# Substitutions in a minibinder against a Cas5 protein

The site on this Cas5-family CRISPR-associated protein from Bacillales posed a mixed chemical problem. An exposed strand offered backbone groups for hydrogen bonding, while beside it lay aromatic and aliphatic side chains with a polar rim. A binder had to cover the nonpolar patch without leaving buried polar groups unpaired.

Target sequence: MFGIRVELVAETACFRDPGGQLYHVTLPLPPVSTIVGLAGAALGLSFEQTWTWFRQAQARVGVKGASIGKGKDLWNYTKWTVDLEKKPRNDILNREFLCFAPRSLEQRELAGTIQLYYACEDESYAGRLYEAFLSPVYALTLGASDDLAKCISVKWFDHLPVKETTELSNVMIKGDWSHAFTFDWEAIQRMPLRISLNAPKVARLPIDFVFDAKGVRKGARYESFTFLTHLQRLKQSVEAYCFGEEFVPLAHIH

Starting binder: MERHFILSYRRISVRVPEDNPDLAAETLNFFLRMARNDPRERRRLERIKRRARRYWRRHGLEWTIE

Computed backbone of the complex, before any changes:
Amino acid sequence: MFGIRVELVAETACFRDPGGQLYHVTLPLPPVSTIVGLAGAALGLSFEQTWTWFRQAQARVGVKGASIGKGKDLWNYTKWTVDLEKKPRNDILNREFLCFAPRSLEQRELAGTIQLYYACEDESYAGRLYEAFLSPVYALTLGASDDLAKCISVKWFDHLPVKETTELSNVMIKGDWSHAFTFDWEAIQRMPLRISLNAPKVARLPIDFVFDAKGVRKGARYESFTFLTHLQRLKQSVEAYCFGEEFVPLAHIH
Amino acid sequence: MERHFILSYRRISVRVPEDNPDLAAETLNFFLRMARNDPRERRRLERIKRRARRYWRRHGLEWTIE
């Protein structure tokens, strides 16, 4: 299986959780649909064209990375409410976003990271995707159009070994692993600052799409995905692809 | 928003989902190890552990670790 590792640099990102109906929450990493969509931007294809192309390649996708924090945007807009006794009012909509840029140059090595991982058996598909990320057709964005990303590295792998491992950090994993993890308590105990810990984020995310004749999304099949941080460890091994010394779980595009 | 419990000791806070009693047990056992030389905090943590175990038992969710 051929592999491609794409390293992105960005200041901010927003990866919408579809479960966040009234409040725009962000996933901690790009979901499968965004990983595919970024390849589409590089290739110059619509989302439907890209998904079909990946399905034909029987491609697998993954992501690794961590932000350095979260922020919130306040959006003012007029909201019309149906209340017989009240006038319409302005509303503020919180939009959660991820921060990747440190505050100063001396803290540059503390910057957040995002790496995309693509794999397929067909060298022609992999080669085309590799070249696309070297010279993207469209600007790469991580959510909103002003969340620009720059591709700073595209690495080719002729072969990806496969392993069952628990050695996973800062990755997206197919399935609900919220009851099969532990914290890295020794690392947490050594941290000098106040820390708030959560179970891994689990989200129901679209993984298989249906398009109409015009290429418009009509529906999707949803599956659970777990977002594992560096402070969380799985209690059970999962299949991971070896991109050099990195272990990355991949989701199969159907 | 799912229901959760906040378990705290010193600078560490853990948000435990209502459906994850083993995370609560793991967290409280770790806090008890941290508090080995602090009798007042050990009494507080042991009381919290007993209350949490009763809560989950009433909801049909027994934790599987001690």
């Amino acid at each position: 299986m051929f592999g491609i590792r794409v390293e992105l640099v960005a200041e901010t990102a927003c990866f919408r959780d579809p479960g966040g109906q009234l409040y725009h929450v962000t996933l901690p990493l790009p979901p499968v649909s965004t990983i595919v969509g970024l390849a589409g931007a590089a290739l110059g294809l619509s989302f439907e064209q890209t998904w079909t192309w990946f399905r034909q390649a029987q491609a697998r996708v993954g992501v690794k990375g961590a932000s350095i924090g979260k922020g919130k945007d306040l959006w003012n807009y007029t909201k019309w409410t149906v209340d017989l006794e009240k006038k319409p009012r302005n509303d503020i909509l919180n939009r959660e976003f991820l921060c990747f840029a440190p505050r100063s140059l001396e803290q540059r090595e503390l910057a957040g990271t995002i790496q995309l991982y693509y794999a397929c058996e067909d060298e022609s598909y992999a080669g085309r995707l590799y070249e696309a990320f070297l010279s993207p057709v469209y600007a790469l964005t991580l959510g909103a159009s002003d969340d620009l990303a720059k591709c700073i590295s595209v690495k080719w792998f002729d072969h990806l070994p496969v392993k069952e491992t628990t050695e996973l950090s800062n990755v997206m994993i197919k399935g609900d692993w919220s009851h099969a993890f532990t914290f890295d308590w020794e690392a947490i105990q050594r941290m000098p600052l106040r820390i708030s810990l959560n179970a891994p984020k689990v989200a129901r995310l679209p993984i298989d799409f249906v398009f109409d004749a015009k290429g418009v999304r009509k529906g999707a099949r949803y599956e659970s995905f777990t977002f594992l941080t560096h402070l969380q460890r799985l209690k059970q091994s999962v299949e991971a692809y070896c991109f050099g010394e990195e272990f990355v779980p991949l989701a199969h595009i159907h | 928003m799912e229901r959760h419990f906040i378990l705290s000791y010193r600078r560490i806070s853990v948000r435990v989902p209502e459906d994850n009693p083993d995370l609560a047990a793991e967290t409280l056992n770790f806090f008890l190890r941290m508090a080995r030389n602090d009798p007042r905090e050990r009494r507080r943590l042991e009381r919290i552990k007993r209350r949490a175990r009763r809560y989950w038992r009433r909801h049909g969710l027994e934790w599987t670790i001690e």

All structures and binding outcomes described here were predicted computationally, and none was measured.

The binder had 66 residues, so every higher residue number below belongs to the target. Its second strand paired with target I195 and L197, and its first helix lay across F181, F183 and W185. Each variant was built from and compared with the working design, the best found up to that point.

## 1. R11E, L23H, F30V

Binder R11 hydrogen-bonded to the backbone of Q189 and M191, L23 rested against F181 and F183, and F30 covered W185 and Q189. Predicted affinity decreased sharply on replacing them. No reliable binding arrangement emerged, perhaps because backbone bonds and nonpolar cover were disturbed together.

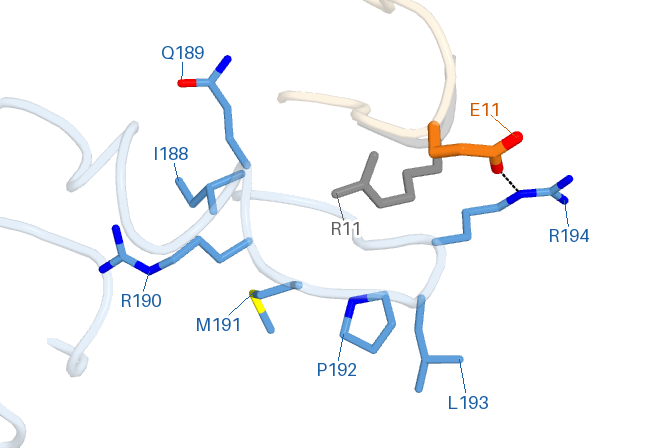
R11E beside target residues I188 to R194, with the old side chain gray, the new one orange and the target blue. Only one of the repeated predictions is pictured each time, with dashes for its possible hydrogen bonds; the text follows the consensus of the predictions, so the two can differ.

## 2. I12L, S13H, R15M, M34L

I12 touched I188 and I195, S13 and R15 paired with the target strand, and M34 met Q189. The set was predicted to be severely damaging. Those contacts survived, and H13 added a hydrogen bond to R194, although F30 lost Q189. Such modest changes did not explain the result.

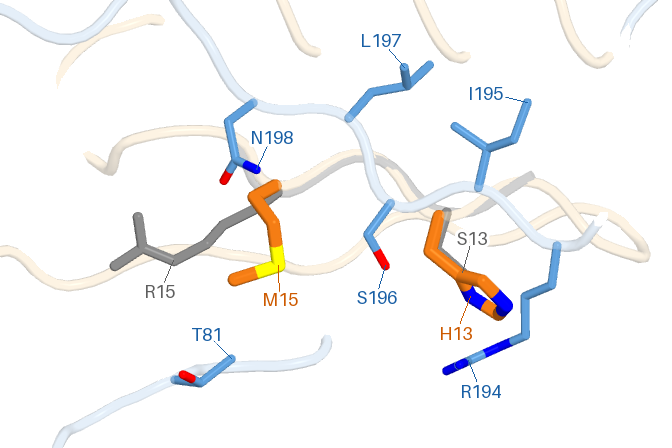
S13H and R15M near target R194 to N198, with the old binder laid onto the new pose.

## 3. S13A, T27I, F30W, M34N

S13 contributed backbone pairing, while T27, F30 and M34 together covered W185 and Q189. A large decrease in predicted affinity followed. I27 reached F183 and N34 hydrogen-bonded to Q189, but V14 and E26 both lost W185. The bulkier I27 and W30 may have crowded that tryptophan.

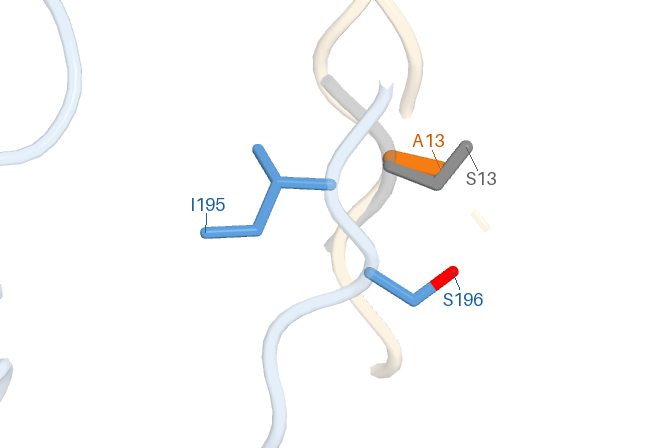
S13A beside target I195 and S196.

## 4. R11E, R15W, D19S

R11 bonded to the target backbone, R15 lay against N198, and the D19 backbone bonded to H179. Predicted affinity decreased. The binder shifted, with E11 forming a salt bridge to R194, W15 bonding to S196 and S19 only grazing H179. Glutamate cannot donate hydrogen bonds to carbonyls as arginine does, which may have outweighed the new contacts.

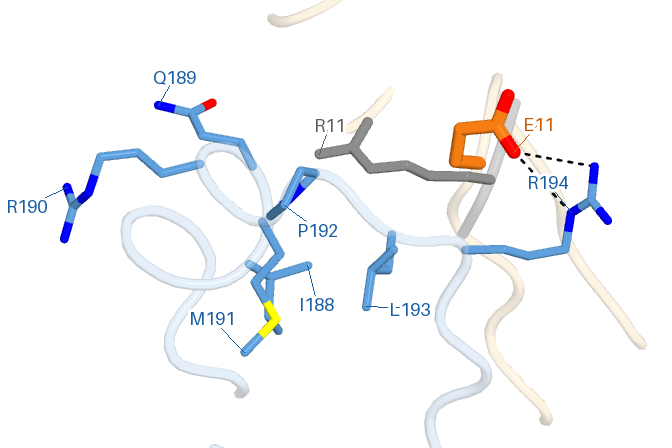
R11E with target Q189, M191 and R194.

## 5. N20Q, L23W, E26Y, F30V

N20 met S178 and H179, and L23 and F30 covered the aromatic patch. E26 hydrogen-bonded to T182 and W185 and formed a salt bridge with K235. This variant was predicted to be highly damaging. It could not be placed with confidence, possibly because two large rings disrupted the helix's fit.

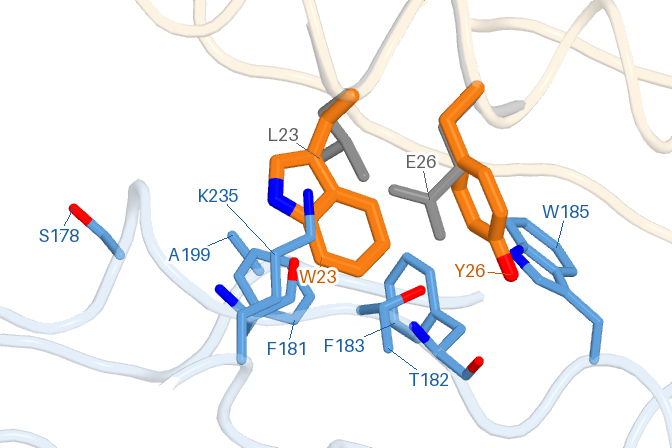
E26Y and L23W near target F181, F183, W185 and K235, with the variant laid onto the earlier pose.

## 6. R10Y, L23I, E26G

R10 only brushed R194, whereas L23 contacted F181 and F183, and E26 held T182, W185 and K235. Predicted affinity decreased steeply. In a shifted pose, I23 traded F183 for S178, G26 made no lasting contact, and R15 approached the like-charged target K70. Glycine removed the polar links and may also have loosened the helix.

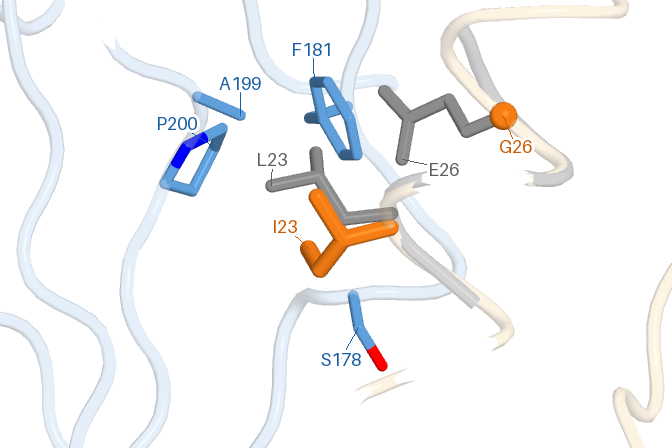
L23I and E26G with target S178, F181, A199 and P200, the old binder laid onto the new pose.

## 7. N20Y, M34Q, A52L, E66R

N20 bonded to the S178 backbone and touched H179, M34 leaned on Q189, and A52 and E66 had no steady target partner. The combination was predicted to be advantageous and became the working design.

Y20 lay against S178, H179 and F181 and bonded to the F181 backbone. Q34 hydrogen-bonded to Q189, and D19 engaged H179 more fully, although packing against R194, N198 and A199 was lost. Tyrosine's ring and hydroxyl plausibly suited this partly polar edge, as glutamine's amide suited Q189, but no substitution was tested alone.

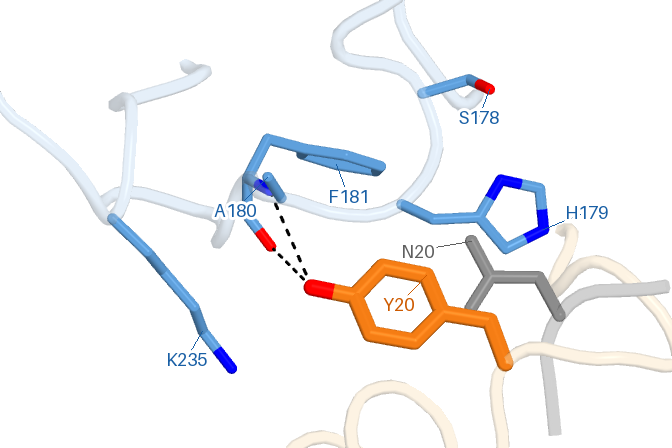
N20Y among target S178, H179 and F181.

## 8. R10Q, Y20R, E26V, T27V

R10 skimmed R194, Y20 covered the edge around H179, E26 held its three polar partners, and T27 touched W185. The substitutions were predicted to be very damaging. The binder slid, bringing both valines onto F181 and Q10 onto W185, while R20 scarcely reached the target. Losing directional bonds at positions 20 and 26 may have allowed the slip.

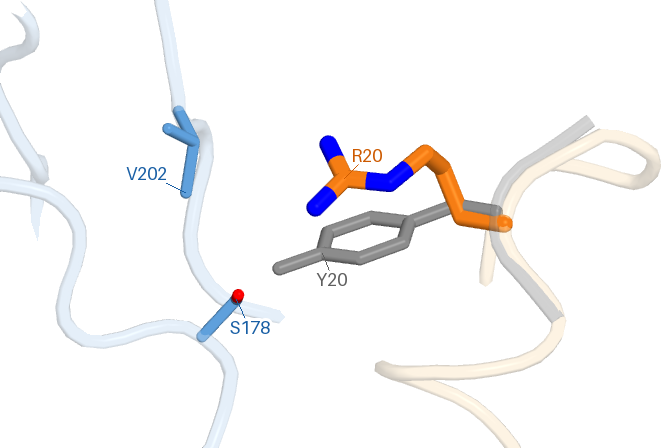
Y20R near target S178 and V202, with the old binder laid onto the new pose.

## 9. R15L, E26L, F30H

R15 paired with L197, E26 bonded to T182, W185 and K235, and F30 sat against W185 and Q189. Predicted affinity decreased greatly, and the binder's position became uncertain. Exchanging a charge for a hydrocarbon, and a nonpolar ring for a polar one, probably mismatched the surroundings of W185.

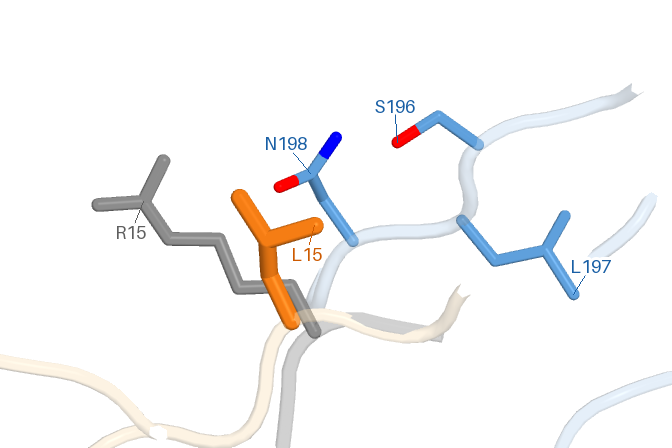
R15L beside target S196, L197 and N198.

## 10. S13L, V14F, D19L, L23M

S13 paired with the target strand, V14 nestled among F183, W185 and L197, D19 engaged H179, and L23 met F181 and F183. The changes were predicted to be severely damaging. No dependable pose remained. Phenylalanine may have been too large for the space that valine filled.

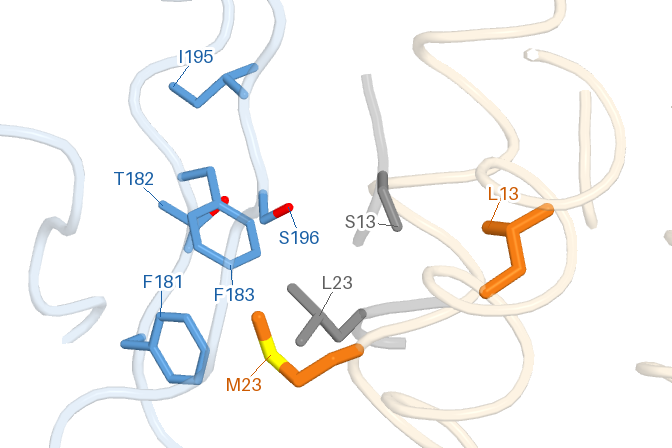
L23M and S13L near target F181, F183 and I195, with the variant laid onto the earlier pose.

## 11. R10Y, R11I, L23I, E26A

R10 was peripheral, but R11 bonded to the backbone of I188, Q189, M191 and L193. L23 and E26 tied the helix to the stretch from F181 to W185. Predicted affinity decreased sharply. The binder docked differently, with Y10 on W185, I11 against I188, M191 and R194, and I23 and A26 on F181. Nonpolar contact apparently could not replace the lost hydrogen bonds.

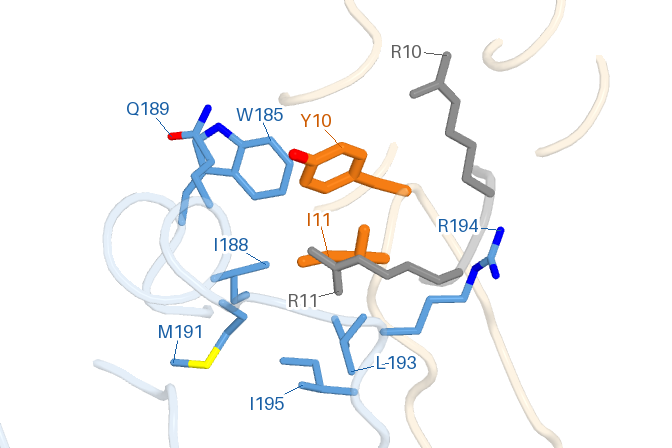
R11I and R10Y with target W185, I188, M191 and R194.

## 12. I12N, P17I, Y20N, T27N

I12 contacted I188 and I195, P17 grazed H179 and A199, Y20 covered S178, H179 and F181, and T27 met W185. This set was predicted to be highly damaging and gave no trustworthy placement. The three asparagines probably offered too little nonpolar surface.

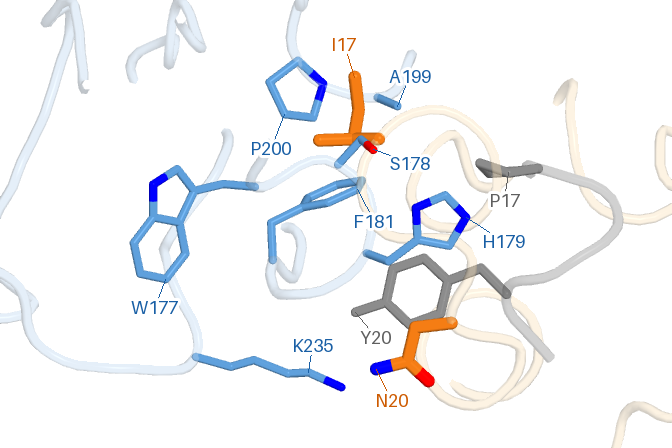
Y20N and P17I near target H179, F181 and A199, with the variant laid onto the earlier pose.

## 13. Y20N, Q34D, D38S

Y20 bonded to the F181 backbone and Q34 to Q189, while D38 had no regular contact. There was a large decrease in predicted affinity. N20 bonded to S178 but no longer reached F181, and D34 lost Q189. Both replacements may simply have been too short.

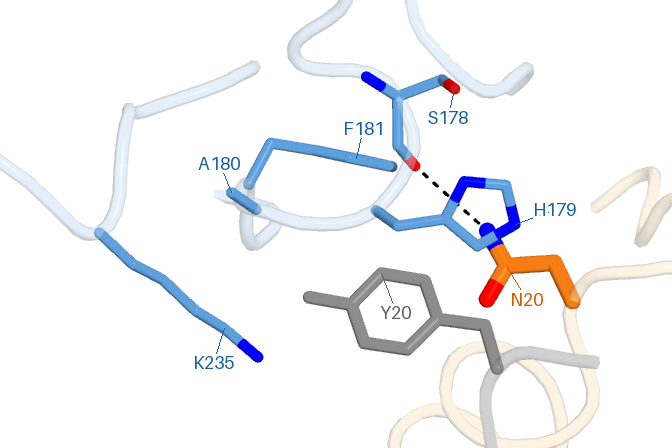
Y20N beside target S178, H179 and F181.

## 14. E18R, A25F, W56Y

None of the three original binder residues touched the target consistently. Predicted affinity increased, and this variant became the working design. The new side chains made no steady target contact either, though E26 gained packing against W185. F25 might have nudged its neighbor into place, but the contacts did not establish a cause.

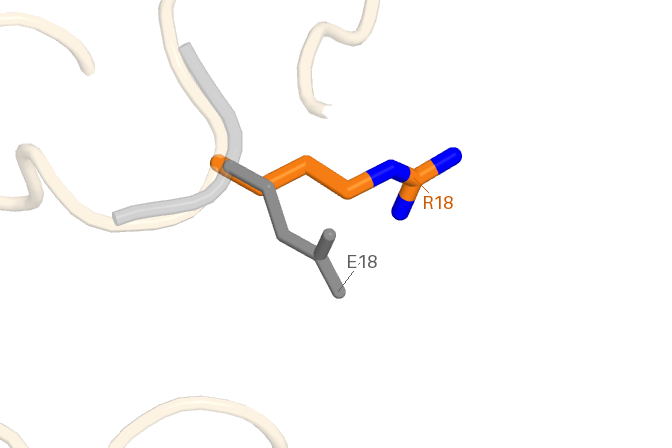
E18R, with no target residue close enough to be drawn.

## 15. R11L, R15E, F30V, Q34E

R11 held the backbone between I188 and L193, R15 paired with L197, F30 covered W185 and Q189, and Q34 bonded to Q189. Replacing them was predicted to be very damaging. E15 gained a bond to A199 and E34 kept Q189, but V30 touched only W185 and I12 lost I188. L11 could not make arginine's side-chain hydrogen bonds, a likely contributor.

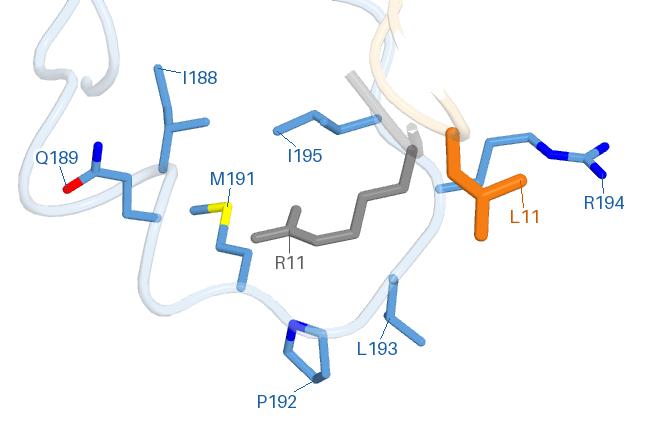
R11L with target I188, M191, L193 and R194.

## 16. R11N, Y20N, I65L

R11 bonded along the I188 to L193 backbone, Y20 reached F181, and I65 brushed K235. Predicted affinity decreased steeply. N11 retained bonds to M191 and L193 but not I188 or Q189, N20 fell short of F181, and D19 released H179. Reach seemed to matter alongside hydrogen-bonding ability.

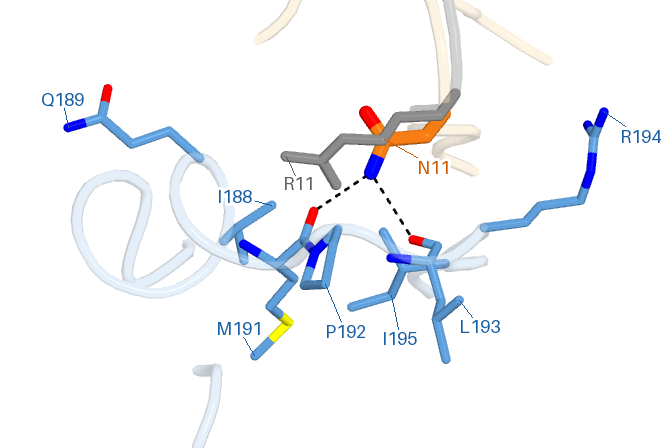
R11N near target I188, Q189, M191 and L193.

## 17. Y20D, L23Y, E26Q, I65Q

Y20 and L23 shared F181, E26 formed the salt bridge with K235, and I65 lightly touched that lysine. The variant was predicted to be severely damaging. Its pose was unresolved, plausibly because it removed a ring and a salt bridge while adding bulk at position 23.

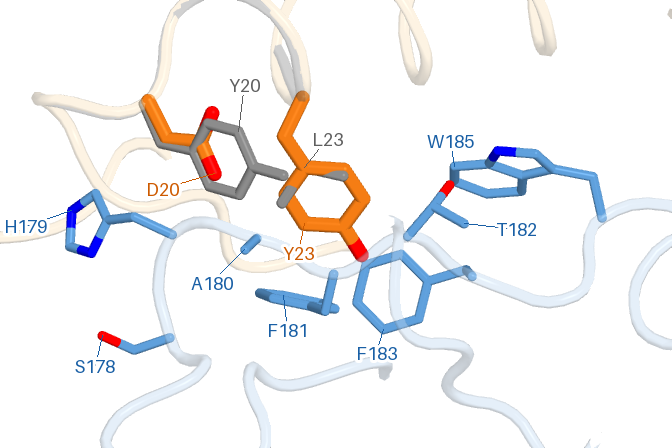
Y20D and L23Y near target H179, F181 and F183, with the variant laid onto the earlier pose.

## 18. Y20E, E26L, Q34Y

Y20 hydrogen-bonded to F181, E26 to T182 and W185, and Q34 to Q189. Predicted affinity decreased greatly. No convincing complex was modelled, perhaps because polar links along the whole helix side of the interface were changed at once.

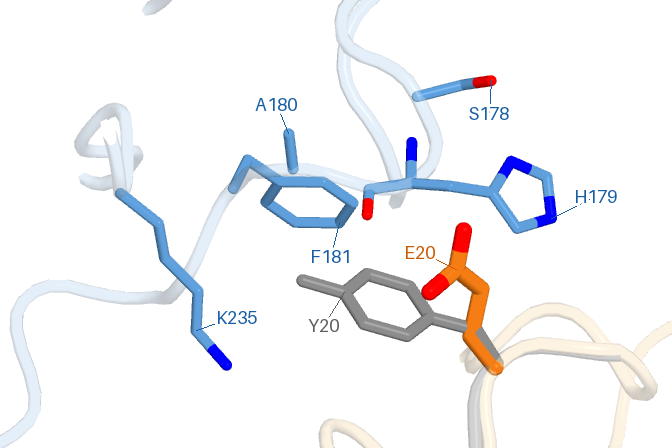
Y20E beside target S178, H179, F181 and K235.

## The final design and what the target favors

The best design was variant 14, carrying E18R, N20Y, A25F, M34Q, A52L, W56Y and E66R. Its interface was modelled with confidence, and its predicted affinity was far higher than that of the start.

Final binder: MERHFILSYRRISVRVPRDYPDLAFETLNFFLRQARNDPRERRRLERIKRRLRRYYRRHGLEWTIR

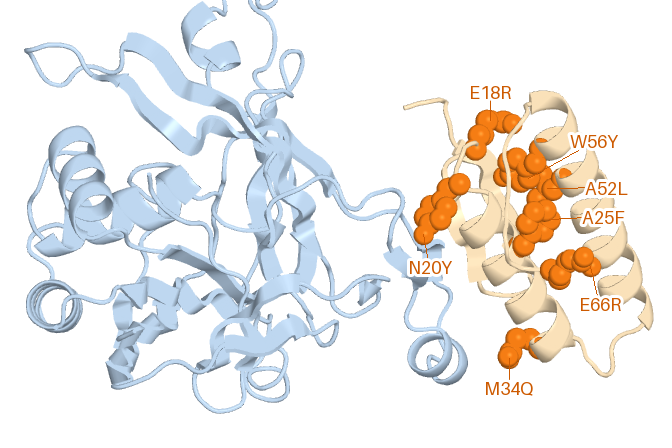
The final complex, with the target pale blue, the binder pale orange and side chains that differ from the start as orange spheres.

Because substitutions always came in groups, the preferences at single positions remain inferences. The predictions favored binder residues 11 to 15 pairing with target I195 and L197, with a long hydrogen-bond donor, R11, reaching the backbone from I188 to L193. They favored aliphatic I12, V14 and L23 on the nonpolar patch, and compact T27 with aromatic F30 against W185. At the rim, they favored D19 beside H179, the ring and hydroxyl of Y20 at F181, acidic E26 linking T182, W185 and K235, and Q34 reaching Q189.

The predictions argued against shortening or reversing the charge of R11, removing the E26 carboxylate, giving up the Y20 ring, or placing larger rings at positions 14, 23 and 30. New contacts did not make up for such changes in any modelled variant.